A glutamate on the first helix of the target, a nuclear transport factor 2 family protein from Alphaproteobacteria, stood out in the binding site: it drew hydrogen bonds from both side chain and backbone of the starting nanobody's CDR2. All structures and effects described here came from computer predictions of the interface, not from measurement.

Target: MSESKDAVLRFYEAAASGDPDALAATVHEDFRAEAPPMLPWGGVTEGRDAVIARILPQLAANLNLETLKIASIYGEGEKVFVTLTAETLRGEPVMLGEDWTLRDGKPAAVRVYWFDPRPITDALAD

Starting nanobody: QVQLQESGGGLVQAGGSLRLSCAASGRTDITFSMGWFRQAPGKEREFVATVSRVLQRTVYADFVKGRFTLSRDNAKNMVYLQMNSLKPEDTAVYYCGANPGFSSGVNDEKYDYWGQGTQVTVSS

Backbone model:
């Protein structure tokens, strides 16, 4: 149980460290991310380097990543689900779920769900 | 959701050693960083040390200067603070905290869960 959760937590810990090589080492080279289509970074991004280059800057531009906290983590084997809370740069609370799929004990894909995307989508309409 | 219980405090002479323990129970899988803070009478609570869950990276306050060692046992949900070469100025209530955030937990505002504290008294 904890090996699968720790593999996913390693990604978050590496991302928070600001070390891009450490972060890249936590996932497969063919890593795939899917985000809600109404967000600026929505849709499917294929490849570890593309995810890091496209998705992470968009998250930093829209969320106060210093406020990111784990609320729950479940899973075993090749599946892990994490719920997270954070604030937008305006201080608005958001809640999201991240559905991780592992391959050979290492993250291969994540699908991201937002409980309510309007804190982001409403700011875009401004 | 997370309960923390400190133990191991007490009275010790200067130059002596104590080992503090912090037992976590409940939703221990969200205790990403765990750390120690201390508060002396009339002073603000100050950071002592923190350790991350997976990489077990440690950060120590400058005043520690190698005298304290923080370790974490995830299988037992325990964190230990080995305090050596104790000085009278180390006298304080020591609190264990748990931080569900992923950034470094040197500020007490990052910690959502706290124990009740254990008294450490260092006599000359």

With each chain numbered sequentially, not by an antibody scheme, that glutamate was E13. The nanobody's CDR1 touched target K5, L9, E13, I70 and I73. CDR3 lay along target E66 to I70 and reached into a hydrophobic patch formed by Y12, L68, I70 and L84. All substitutions were in the nanobody.

The first mutant was L55E+F102I. L55 had rested against target E13 and bonded to it through the backbone, while F102 had occupied the hydrophobic patch. The mutant was predicted to bind better and became the current lead. E55 formed a salt bridge with target R10. I102 gave up L84 but gained a backbone hydrogen bond with L68, and binder F32 now reached Y12 and I70. The smaller side chain may have let the loops settle closer, though neither substitution was tested alone.

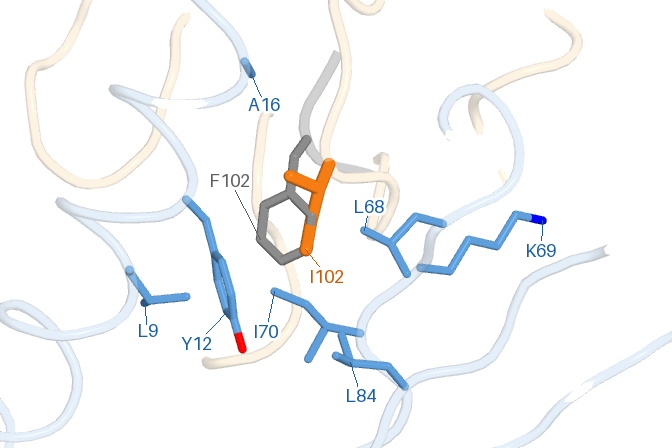
F102I among target Y12, L68, I70 and L84, with the old side chain gray, the new one orange and target residues blue. Only one of the repeated predictions is pictured each time, with dashes for its possible hydrogen bonds; the text goes by what most predictions agree on, which may be fewer bonds.

R53L+D112A changed an arginine whose backbone bonded to target E13 and an aspartate paired with target K69. It ranked far lower than the current lead. L53 kept the backbone bond, but A112 made no lasting contact. Losing the salt bridge was a plausible cause, although the leucine may have contributed.

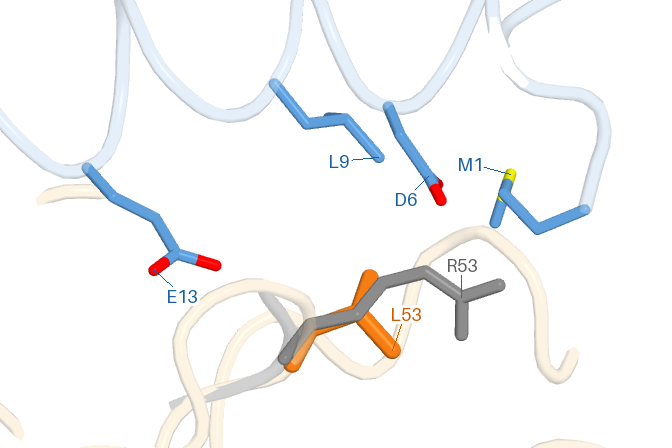
R53L near target M1, D6, L9 and E13.

S103F replaced a CDR3 serine that only grazed target A16 and E66. This substitution was predicted to strengthen binding and was carried forward. The ring lay against target A15, A16, L65 and L68, and binder P100 regained contact with K69. Covering this nonpolar surface apparently outweighed the loss of binder K110's salt bridge and hydrogen bond to E66.

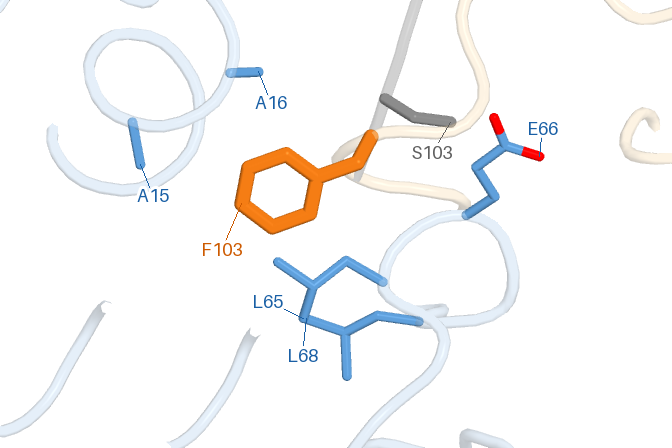
S103F beside target A15, A16, L65, E66 and L68.

In P100E+D112S, both original residues touched target K69, D112 through a salt bridge, and P100 also shared a backbone hydrogen bond with I70. The mutant was expected to be a weaker binder than the current lead. The backbone bond survived, but K69 was largely released, and CDR1 lost contacts with I70 and I73. Glutamate at 100 evidently did not replace the charge pair removed at 112.

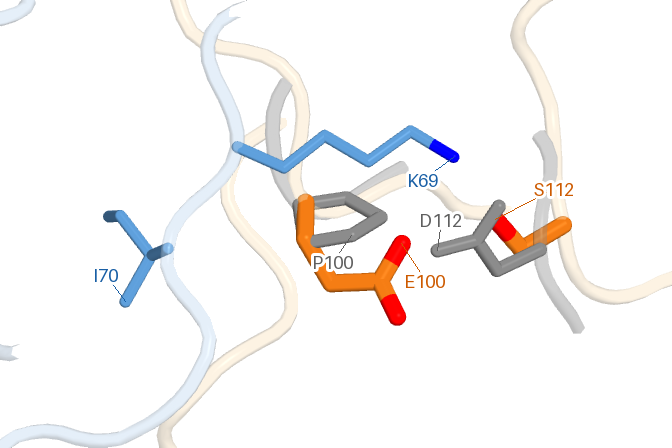
P100E+D112S with target K69 and I70.

P100V changed only that proline, next to target K69 and I70. It ranked lower. Valine made the same contacts, so these did not explain the result; proline's rigidity may have helped hold CDR3 in shape.

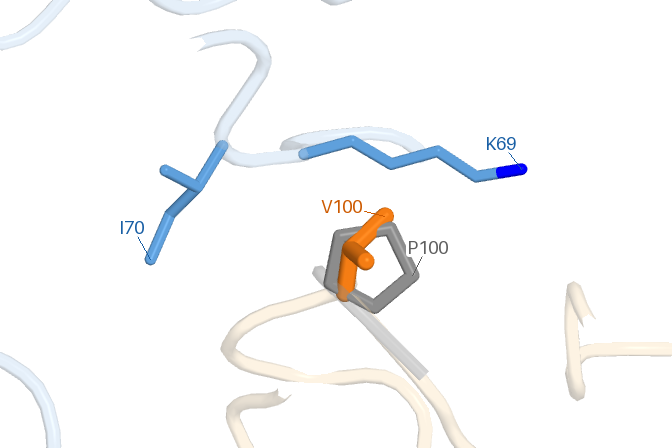
P100V with target K69 and I70.

F32Y+R57L altered a CDR1 ring seated against target L9, Y12, E13 and I70, plus a CDR2 arginine that skimmed E13, A14, S17 and A22. Predicted binding was far worse. Neither new residue held a stable contact, and binder D29 lost its salt bridge to target K5. The added hydroxyl may have fitted poorly in a mostly nonpolar space, but its effect could not be separated from that of R57L.

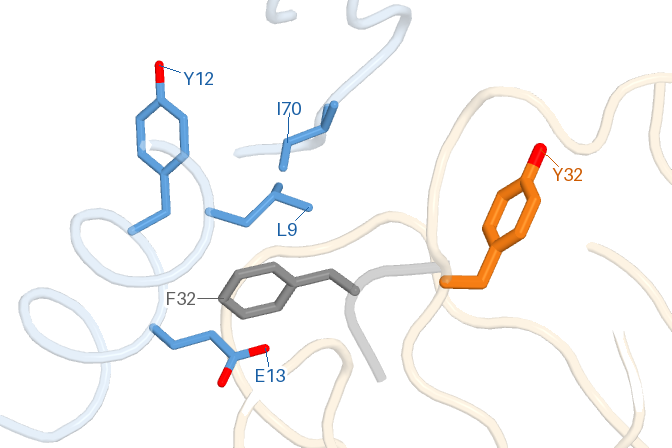
F32Y among target L9, Y12, E13 and I70.

F32Y+F103L combined the same tyrosine with a change to the ring covering target A15, A16, L65 and L68. The pair was predicted to weaken binding greatly. Y32 hydrogen-bonded to the backbone of target E13 but no longer touched Y12 or I70, and L103 missed A15 and L68. Binder K110 recovered its bonds to E66, which seemingly could not offset the lost hydrophobic contact.

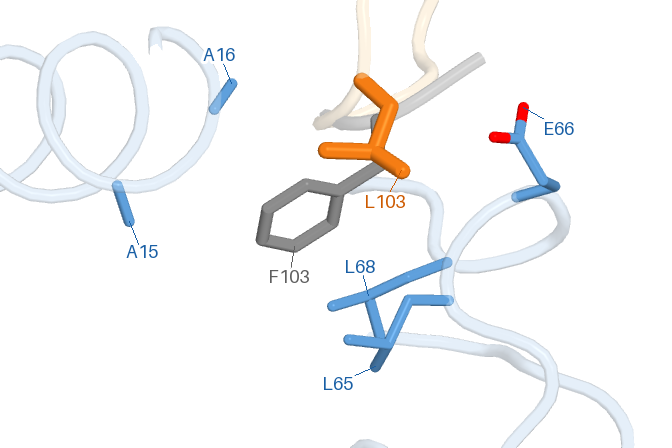
F103L beside target A15, A16, L65, E66 and L68.

E55Y+F103I replaced that ring again, along with the glutamate paired with target R10. This mutant ranked lower than the current lead. Y55 lay across target R10, E13 and A14 without a salt bridge, while neighbouring CDR2 residues lost contacts. I103 touched only A16 and E66, suggesting that isoleucine, like leucine, could not span the surface that phenylalanine had covered.

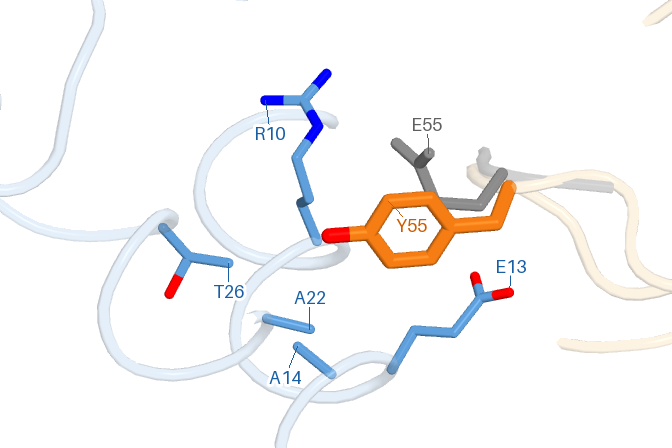
E55Y near target R10, E13 and A14.

F32M put a flexible side chain in place of the ring touching target L9, Y12, E13 and I70. Predicted binding was about the same, and the current lead stayed. M32 contacted only I70, so an aromatic ring appeared dispensable here, at least when methionine took its place.

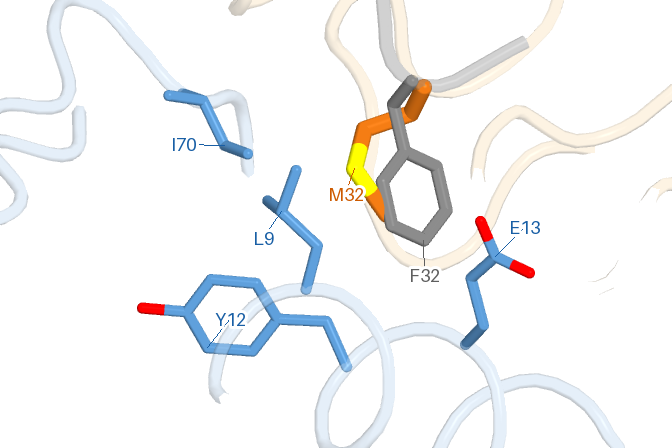
F32M among target L9, Y12, E13 and I70.

R27M+I102Y involved a CDR1 arginine at the fringe of target S72, I73 and Y74, and the isoleucine set against Y12, L68 and I70. It was expected to be a much weaker binder. M27 found no lasting partner, Y102 lost both I70 and the backbone bond with L68, and binder F103 slipped off A15. Tyrosine may have been too bulky or polar for the patch, though R27M could also have mattered.

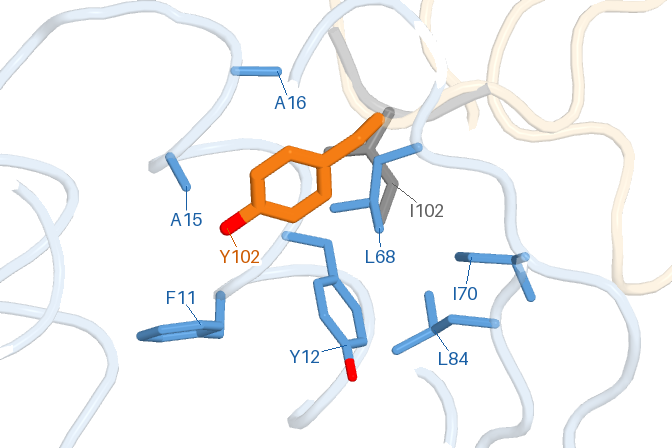
I102Y among target Y12, L68, I70 and L84.

F32L+I102L placed leucines at two positions that both touched target Y12 and I70. The mutant was predicted to bind worse. L32 kept L9 and I70 but lost Y12 and E13, whereas L102 retained the isoleucine's contacts and added K69 and L84. Since methionine at 32 had shed contacts harmlessly, the contacts gave no clear explanation; side-chain shape at either position may have been responsible.

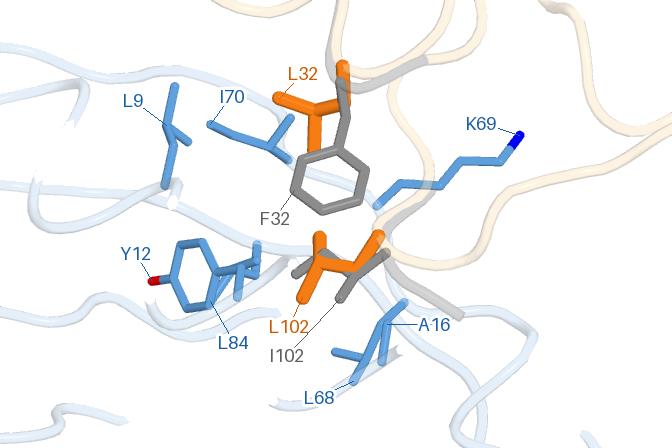
F32L+I102L with target L9, Y12, L68, K69, I70 and L84.

F32G+E55T exchanged the ring beside target Y12 and I70 for glycine, and the partner of target R10 for threonine. It ranked far lower. G32 had no stable contact, T55 traded R10 for a side-chain hydrogen bond to E13, and binder F103 lost A15 and L68. Binder R53 gained a salt bridge to D6, but the gap left at 32 probably unsettled the hydrophobic centre of the interface.

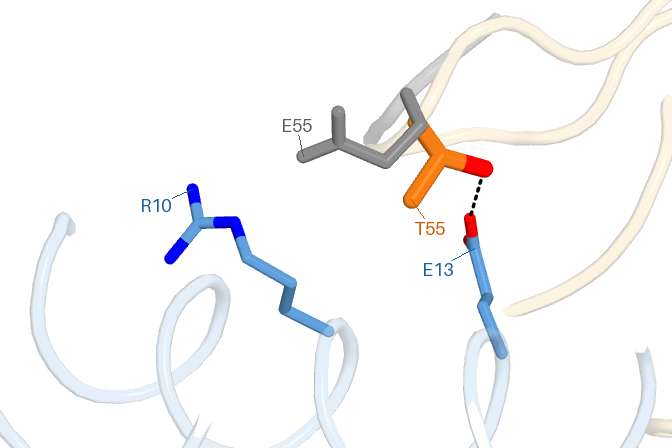
E55T with target R10 and E13.

E55Q neutralised the glutamate that paired with target R10. The ranking was essentially unchanged, and E55 was retained. Glutamine still leaned on R10 and kept the backbone bond to E13, implying that the salt bridge itself added little.

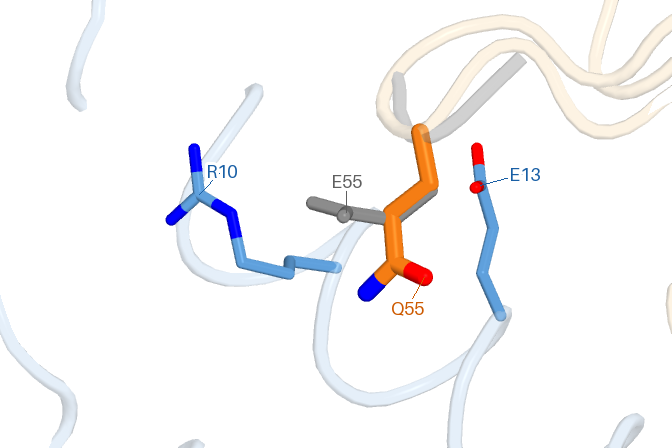
E55Q with target R10 and E13.

R27Y+S52T changed the arginine loosely bordering target S72 to Y74 and a CDR2 serine hydrogen-bonded to E13. Expected to be a stronger binder, this mutant became the current lead. Y27 rested on target S72 and hydrogen-bonded to the backbone of I73, while T52 kept the serine's contacts. Binder D29 and V54 lost their packing against I73 and E13, respectively. The tyrosine's hold on the strand was the more visible explanation, but threonine may have helped too.

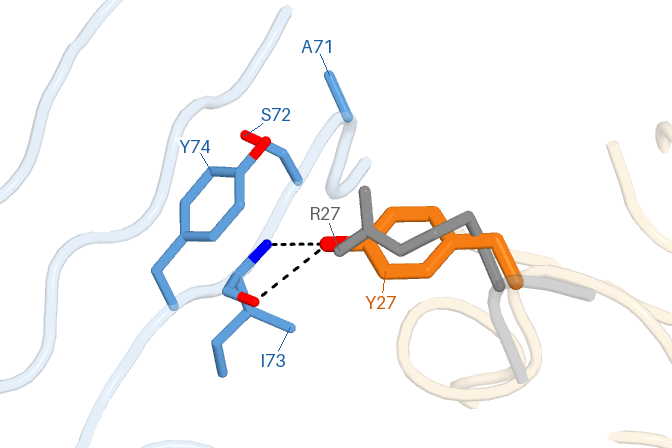
R27Y along target A71, S72, I73 and Y74.

E55D shortened the acidic side chain facing target R10. It was predicted to bind about as well as the current lead and was not adopted. D55 preserved the salt bridge and backbone bond, and although its charge lay close to that of target E13, no net cost was apparent.

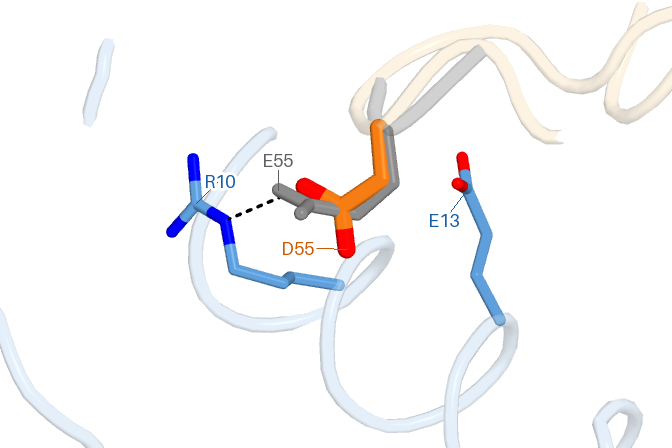
E55D with target R10 and E13.

The best design overall carried R27Y+S52T+L55E+F102I+S103F. It ranked far higher than the starting nanobody, and its interface was predicted with confidence.

Final nanobody: QVQLQESGGGLVQAGGSLRLSCAASGYTDITFSMGWFRQAPGKEREFVATVTRVEQRTVYADFVKGRFTLSRDNAKNMVYLQMNSLKPEDTAVYYCGANPGIFSGVNDEKYDYWGQGTQVTVSS

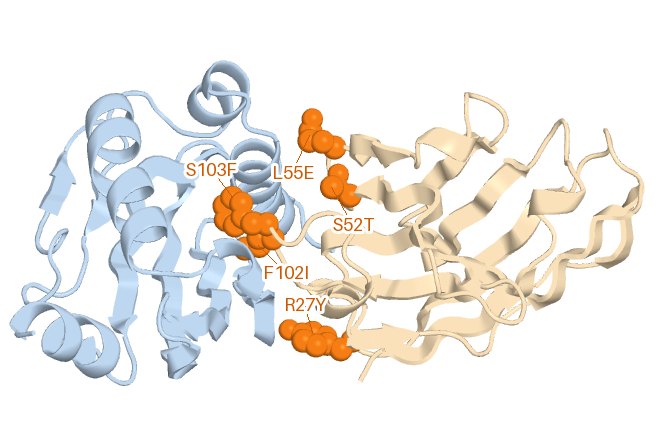
The whole final complex, with the target pale blue, the nanobody pale orange and side chains that differ from the start as orange spheres.

The predictions favored a binder that covered the target's nonpolar surface around Y12, L68 and I70 and surrounded it with hydrogen bonds. In CDR3, single substitutions supported phenylalanine at 103, spanning target A15, A16, L65 and L68, and proline at 100, bonded to the I70 backbone. Position 32 suited a sizeable hydrophobic residue, either phenylalanine or methionine. Paired substitutions pointed less firmly to isoleucine at 102, aspartate at 112 opposite target K69, and tyrosine at 27 along target S72 and I73. CDR2 held target E13 through its backbone and a small hydroxyl side chain at 52, while glutamate, glutamine and aspartate served about equally at 55.

The predictions disfavored valine at 100. On the evidence of paired changes only, they also argued against tyrosine, glycine or leucine at 32, tyrosine at 102, leucine or isoleucine at 103, and removing the negative charge at 112.